The target is an Sm domain-containing protein from the Asgard group, and the sequence shown may be one domain of it.

Target sequence: MSMSSIPVNSLRKALNKQVIIRLKDNVRYKGKLVSFDQNMNVWLRESTEIIEDEEVASYGDIFVRGNNILFVQVNIEDYPA

Starting binder, a nanobody: QVQLQESGGGLVQAGGSLRLSCAASGRSISGYLMGWFRKAPGKEREFVAAIIASDGSTYYADSVKGRFAFSRDNAKNTVYLQMNSLKPEDTAVYYCVAARMSGAVLIFSRPSNYWGQGTQVTVSS

Backbone model:
Amino acid sequence: MSMSSIPVNSLRKALNKQVIIRLKDNVRYKGKLVSFDQNMNVWLRESTEIIEDEEVASYGDIFVRGNNILFVQVNIEDYPA
Amino acid sequence: QVQLQESGGGLVQAGGSLRLSCAASGRSISGYLMGWFRKAPGKEREFVAAIIASDGSTYYADSVKGRFAFSRDNAKNTVYLQMNSLKPEDTAVYYCVAARMSGAVLIFSRPSNYWGQGTQVTVSS
């Protein structure tokens, strides 16, 4: 399945904003979107790892390989606990 | 355990070129993602480019695509960043980093990562 289903304009509009990245193993990372490329490789700042709806670690700067991303959630709002 | 030494920085006119080198010692780079980050005054440190040393796959920030080319020479345990069509906005201290390839996510805050001292690139108009 191609990552082309994620609109580039939606990612560009999310630059410098909070996003949540879900990986294919269902781990999520929340952080400020600093950069991305057309292969969906992404750079996050002030990132945290989320497992089963709990933030379990803070990692700061991370680089996420696009071939392991299931989807990216933009325009995030408060989530119920 | 991995030491990184950058070279090739300097002063160059806009439109010019520079080639940065990052020589690694202590361990083979083949197990690492090698990267370049830059820090300009008044800006946060930003990703520039990365290369997976084992297979040569490269990744670039949008601001440098088409102008910068990242390559490696595993026999010399060295990576290179060719910077063409330089602009004043490329002025920064450029840092080489080695991050161990250990999954889908590379975490640069970990103590196991290695950073060089940085090399100044200044692009005059």

The site lies mostly on β-strands. It includes the target's aromatic Tyr29, Trp43, Tyr59 and Phe63, a largely polar stretch from Ser35 to Asn41, and the segment from Asp61 to Arg65, which the binder's CDR3 runs alongside. Numbering is sequential along each chain, with no antibody scheme applied.

Every structure and binding outcome here is computed, and none is measured. Each design makes one or more swaps in the incumbent, the best binder so far.

## Design 1: F108M

The binder's Phe108, in CDR3, rests against the target's Trp43, Asp61 and Ile62, with a backbone hydrogen bond to Asp61. Predicted affinity after F108M stands about level with the incumbent's, so the starting design stays. Methionine keeps the Trp43 contact and the backbone bond while giving up the other packing. A flexible hydrophobic chain can apparently stand in for the ring.

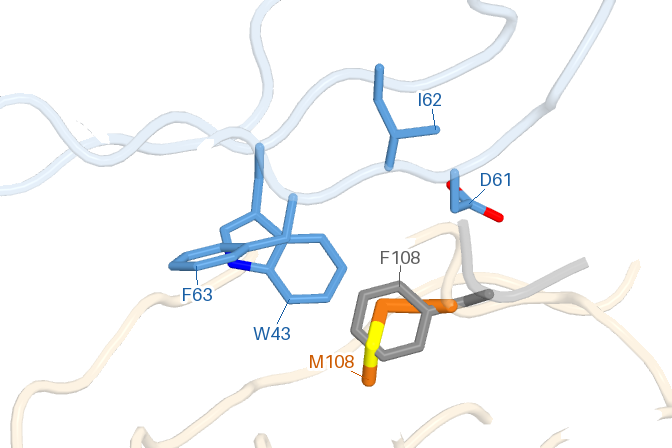
F108M beside the target's Trp43, Asp61, Ile62 and Phe63, with the old side chain gray, the new one orange and target residues blue. Dashes in these pictures mark polar contacts in a single prediction; a bond that most other predictions lack is treated as absent in the text.

## Design 2: L106I

The binder's Leu106, in CDR3, lies against the target's Phe63 and pairs with it backbone to backbone. The L106I variant is predicted to bind far more strongly and becomes the incumbent. Its contacts are unchanged, so they do not explain the gain. Isoleucine branches at the β-carbon and favors extended backbone, which may steady the pairing while keeping a hydrophobic face against the ring.

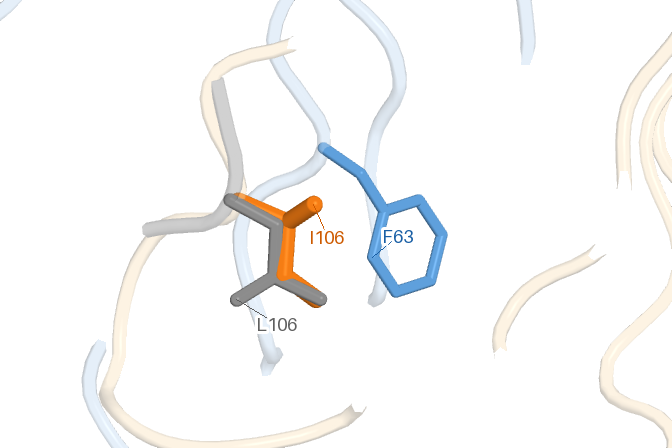
L106I beside the target's Phe63.

## Design 3: A50K

The binder's Ala50, in CDR2, touches the target's Trp43. Following A50K, the target is expected to be bound far worse, and the swap is dropped. The model cannot place this variant reliably. A long, charged lysine probably has neither room nor a charge partner where a methyl group met the indole.

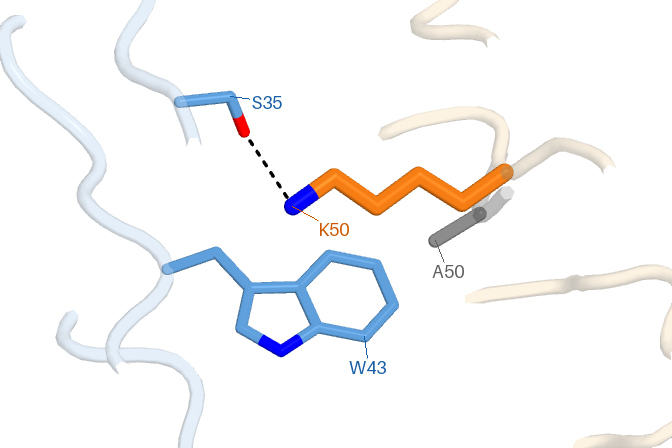
A50K near the target's Ser35 and Trp43.

## Design 4: S54D+Y59H

In CDR2, the binder's Ser54 has no lasting target contact. Its Tyr59 lies against the target's Ser35, Phe36, Asp37, Asn41 and Phe63, and hydrogen-bonds to Asp37. The prediction for S54D+Y59H is an affinity gain, and both swaps enter the incumbent.

His59 leaves Asn41 but hydrogen-bonds to Ser35 as well as Asp37, while Asp54 finds no steady partner. The smaller ring, with its polar nitrogens, may suit this patch better, though this design cannot separate the two swaps.

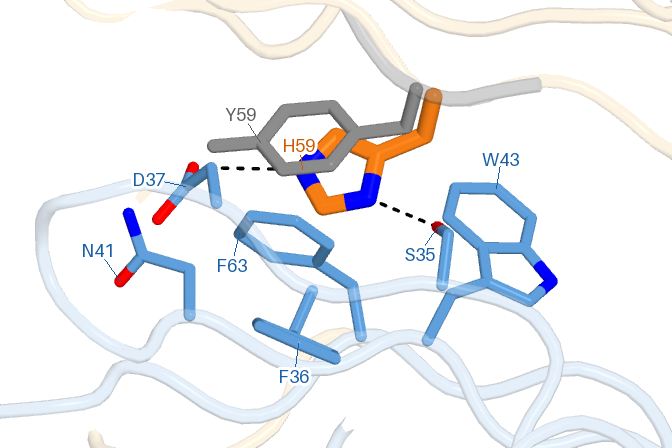
Y59H among the target's Ser35, Phe36, Asp37, Asn41, Trp43 and Phe63.

## Design 5: I52T

The binder's Ile52, in CDR2, leans on the target's Phe63. Computed affinity after I52T stands above the incumbent's, and the swap is carried forward. Threonine still touches Phe63, and nearby the binder's Asp54 and Asp55 now hydrogen-bond to the target's Asn41 and Gln38, respectively. A smaller, more polar side chain may let the loop settle closer to those amides.

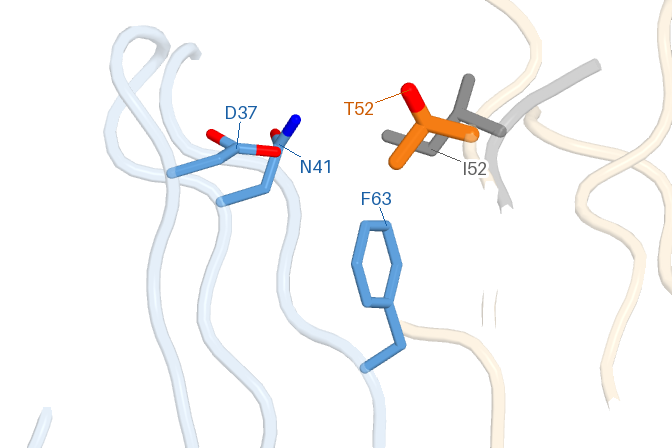
I52T near the target's Asp37, Asn41 and Phe63.

## Design 6: I106T

The binder's Ile106 meets the target's Phe63 through both side chain and backbone. The I106T variant is modelled as binding far less strongly and is set aside. Threonine retains the backbone bond but loses the packing, and the CDR2 bonds to the target's Asn41 and Gln38 disappear. Branching alone seems insufficient without enough hydrophobic surface to cover the ring.

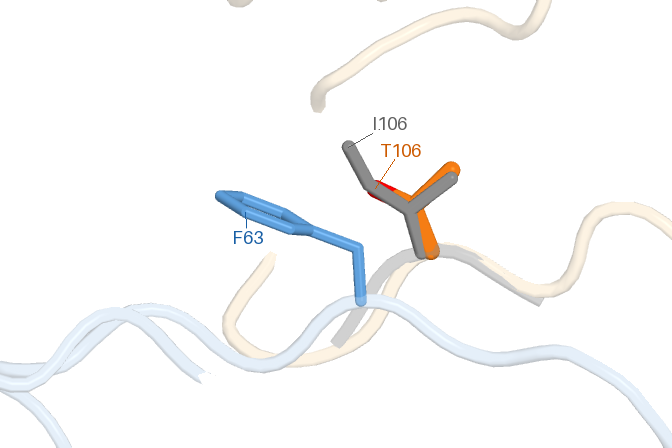
I106T beside the target's Phe63.

## Design 7: L33V+I107V

The binder's Leu33, in CDR1, touches the target's Trp43 and Phe63, while its Ile107, in CDR3, touches the target's Tyr59 and Ile62. With L33V+I107V, the target is predicted to be held far less well, so neither swap is kept.

Both valines keep the same partners, but the binder's Phe37, His59 and Phe108 lose packing against Trp43, Phe63 and Ile62, respectively. Shorter side chains may loosen the hydrophobic center, and either swap could be responsible.

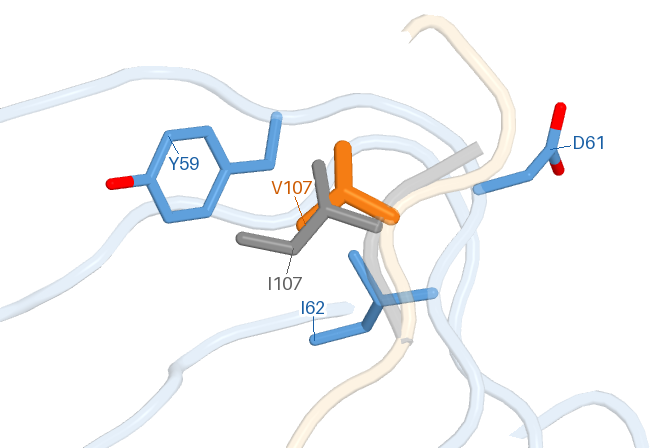
I107V near the target's Tyr59, Asp61 and Ile62.

## Design 8: D54S+H59Y

The binder's Asp54 hydrogen-bonds to the target's Asn41, and its His59 to Ser35 and Asp37. D54S+H59Y restores the starting residues at both positions. The model flags a large affinity loss, and the incumbent stays.

Ser54 loses touch with the target, and the tyrosine bonds to Asp37 and Asn41 but not Ser35. The binder's Asp55 also lets go of the target's Gln38 and Asn39, which suggests that these CDR2 contacts depend on one another.

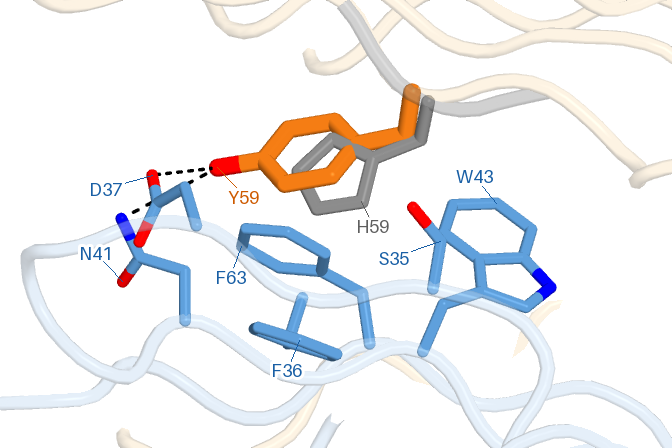
H59Y among the target's Ser35, Phe36, Asp37, Asn41, Trp43 and Phe63.

## Design 9: V105D

The binder's Val105, in CDR3, nestles among the target's Tyr29, Ile62 and Val64. Predicted affinity after V105D falls far below the incumbent's, and valine stays. No dependable binding geometry emerges. The likely cost is stripping water from a carboxylate to place it in a largely hydrophobic pocket.

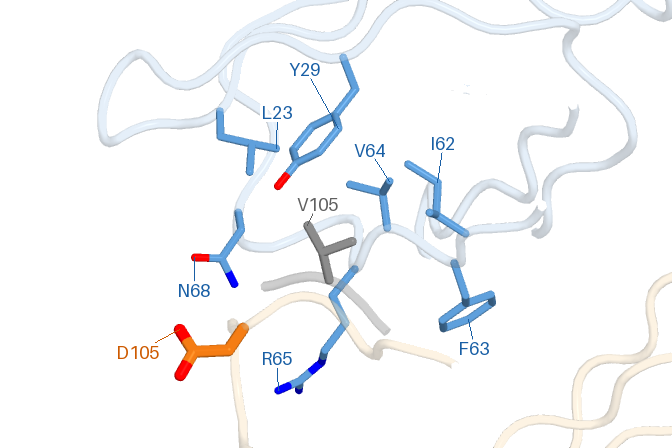
V105D, laid onto the earlier design's pose, near the target's Leu23, Tyr29, Ile62 and Val64.

## Design 10: H59Y

The binder's His59 bonds to the target's Ser35 and Asp37 and also touches Phe36 and Phe63. With H59Y alone, the variant is expected to bind far less strongly, so histidine is retained.

Tyrosine keeps Asp37 and Phe63 and reaches Asn41, but loses Ser35 and Phe36. The binder's Asp54 trades Asn41 for a salt bridge with the target's Arg65, and its Asp55 releases Gln38 and Asn39. Histidine therefore matters by itself in this background, perhaps because the larger ring displaces CDR2.

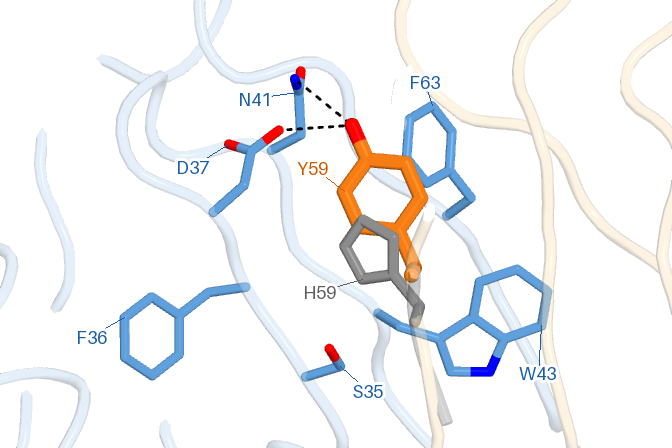
H59Y beside the target's Ser35, Phe36, Asp37, Asn41 and Phe63.

## Design 11: D54Y+S109T

The binder's Asp54 bonds to the target's Asn41, and its Ser109, in CDR3, to the backbone of the target's Tyr59. Following D54Y+S109T, the target is expected to be bound far worse, and both swaps are discarded.

Tyr54 still bonds to Asn41, but the neighboring Asp55 loses the target's Gln38. Thr109 only grazes the target's Tyr59, without the hydrogen bond. Added bulk at either position could be the cause.

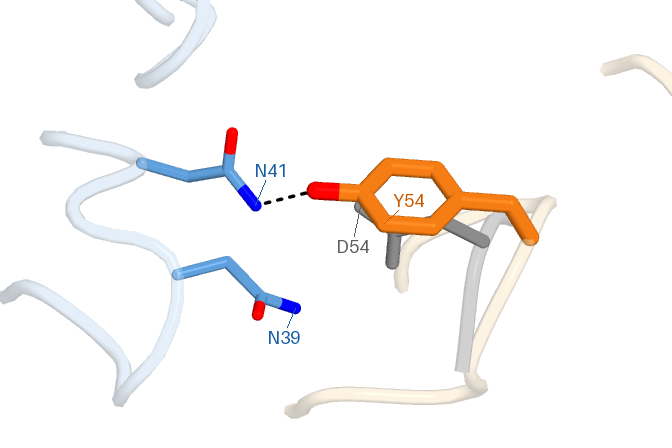
D54Y near the target's Asn39 and Asn41.

## Design 12: V105T

The binder's Val105 occupies the pocket formed by the target's Tyr29, Ile62 and Val64. The prediction for V105T is little change in affinity, and the incumbent keeps valine. Threonine stays against Tyr29 and Ile62, loses Val64 and hydrogen-bonds to Tyr29. Unlike aspartate, it is neutral and shaped like valine, and the new bond may offset the lost packing.

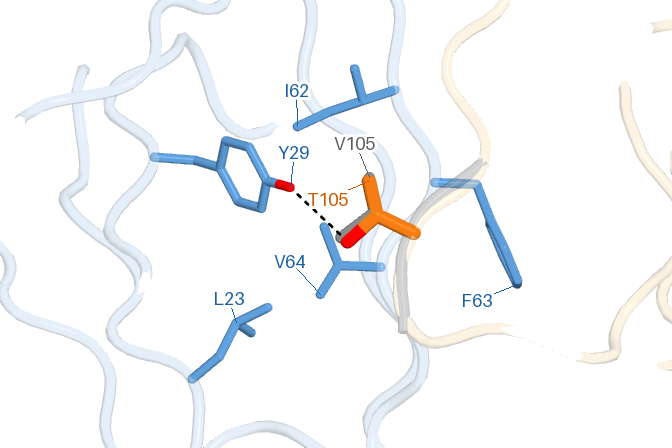
V105T among the target's Leu23, Tyr29, Ile62, Phe63 and Val64.

## Design 13: T52E+I107M

The binder's Thr52 touches the target's Phe63, and its Ile107 the target's Tyr59 and Ile62. Modelled affinity after T52E+I107M stands far below the incumbent's, and neither swap advances. The variant's placement is too uncertain to read contacts from. Glutamate would bring charge near the target's Phe63 and acidic Asp37, while methionine gives up isoleucine's branched shape, and either might do the damage.

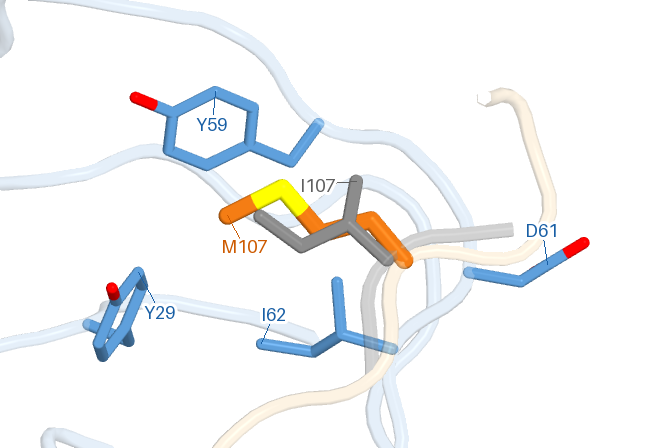
I107M near the target's Tyr29, Tyr59, Asp61 and Ile62.

## Design 14: L33R

The binder's Leu33 spans the target's Trp43 and Phe63. The L33R variant is predicted to bind far less strongly and is dropped. The model finds no convincing way to seat it. Arginine can stack on aromatic rings, but here it is probably too long and too polar for the space leucine fills.

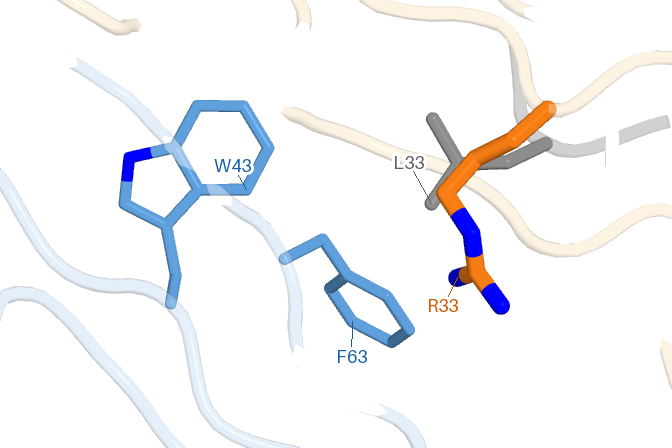
L33R near the target's Trp43 and Phe63.

## Design 15: I107V

The binder's Ile107 rests on the target's Tyr59 and Ile62. Following I107V alone, the target is expected to be held far less well, so isoleucine stays.

Valine touches the same residues, but the binder's adjacent Phe108 loses contact with the target's Ile62 and Phe63. The missing carbon may help position that neighbor. This swap could account for the result of design 7, leaving the effect of L33V unknown.

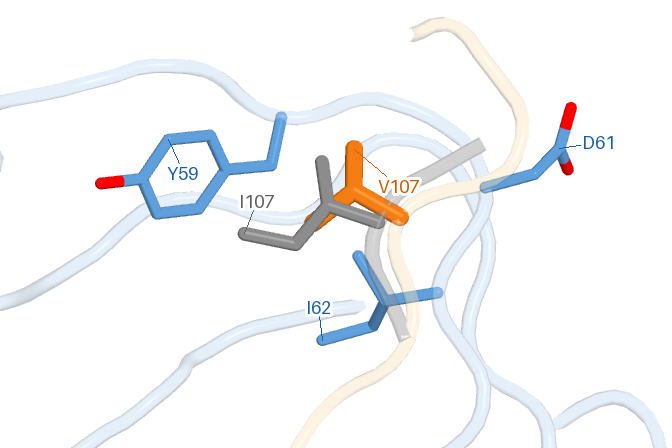
I107V beside the target's Tyr59, Asp61 and Ile62.

## Design 16: I106Y

The binder's Ile106 covers the target's Phe63 and bonds to its backbone. The model flags I106Y for a large affinity loss, and the incumbent is unchanged.

Tyrosine keeps both interactions and extends to the target's Arg65. In CDR2, however, Asp54 switches from the target's Asn41 to Arg65, Asp55 loses Gln38, and Ser57 leaves Asp37. The bulky ring seems to win local contact at the neighboring loop's expense.

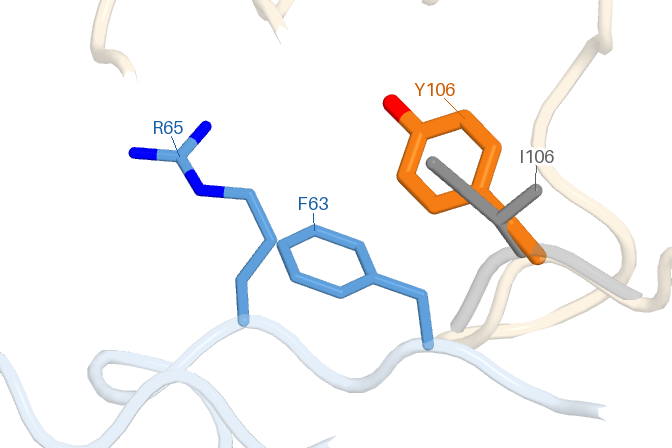
I106Y beside the target's Phe63 and Arg65.

## Design 17: L33P+F108Y

The binder's Leu33 touches the target's Trp43 and Phe63. Its Phe108 touches those rings as well as Asp61 and Ile62, and bonds to the Asp61 backbone. Computed affinity after L33P+F108Y stands far below the incumbent's, and both swaps are left behind.

Pro33 has no lasting contact, and Tyr108 retains only Trp43 and Phe63, without the backbone bond. Proline may distort CDR1, or the added hydroxyl may shift CDR3, and the two effects cannot be separated.

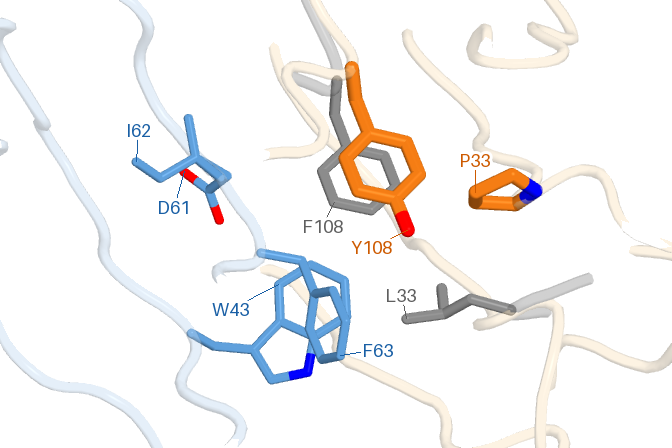
L33P+F108Y near the target's Trp43, Asp61, Ile62 and Phe63.

## Design 18: L33N

The binder's Leu33 supplies a hydrophobic surface to the target's Trp43 and Phe63. The L33N variant is predicted to bind far less strongly, so leucine remains. No trustworthy complex is modelled. Asparagine is close to leucine in size, which suggests that polarity is unwelcome here even without arginine's length.

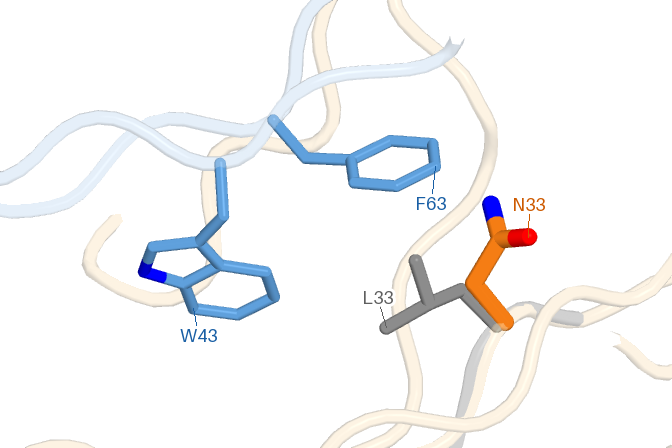
L33N, laid onto the earlier design's pose, near the target's Trp43 and Phe63.

## The final design

The best binder overall is design 5, which carries I52T+S54D+Y59H+L106I. It is predicted to bind far better than the starting nanobody, and its interface is modelled with confidence.

Final sequence: QVQLQESGGGLVQAGGSLRLSCAASGRSISGYLMGWFRKAPGKEREFVAAITADDGSTHYADSVKGRFAFSRDNAKNTVYLQMNSLKPEDTAVYYCVAARMSGAVIIFSRPSNYWGQGTQVTVSS

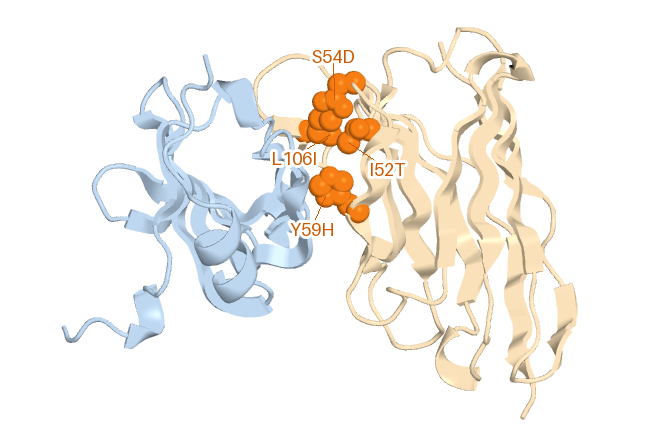
The whole final complex, with the target pale blue, the binder pale orange and side chains that differ from the start as orange spheres.

## What this target wants

The predictions favor a CDR3 whose backbone bonds to the target's Asp61, Phe63 and Arg65, with closely fitted hydrophobic side chains along it. At binder position 106, isoleucine is preferred to leucine, threonine and tyrosine. At 107, even shortening isoleucine to valine is costly. There is more latitude at 105, which takes valine or threonine, and at 108, where methionine roughly matches phenylalanine in the starting background.

Against the target's Trp43 and Phe63, the predictions favor keeping the binder's hydrophobic Leu33 and small Ala50, supported by its framework residues Phe37 and Phe47 on Trp43.

Along the target's Ser35 to Asn41 stretch, they favor compact, polar CDR2 residues. His59 bonds to Ser35 and Asp37, and Thr52 appears to let Asp54 and Asp55 reach Asn41, Gln38 and Asn39. The binder's Asp54 and Ser109 make plausible hydrogen bonds, but neither is ever swapped alone.

The predictions argue against lysine at binder position 50, aspartate at 105, arginine or asparagine at 33, and tyrosine at 59 or 106. They also caution against prizing a new contact in isolation: a salt bridge from the binder's Asp54 to the target's Arg65 appears only in designs that lose CDR2 hydrogen bonds and are predicted to bind far worse.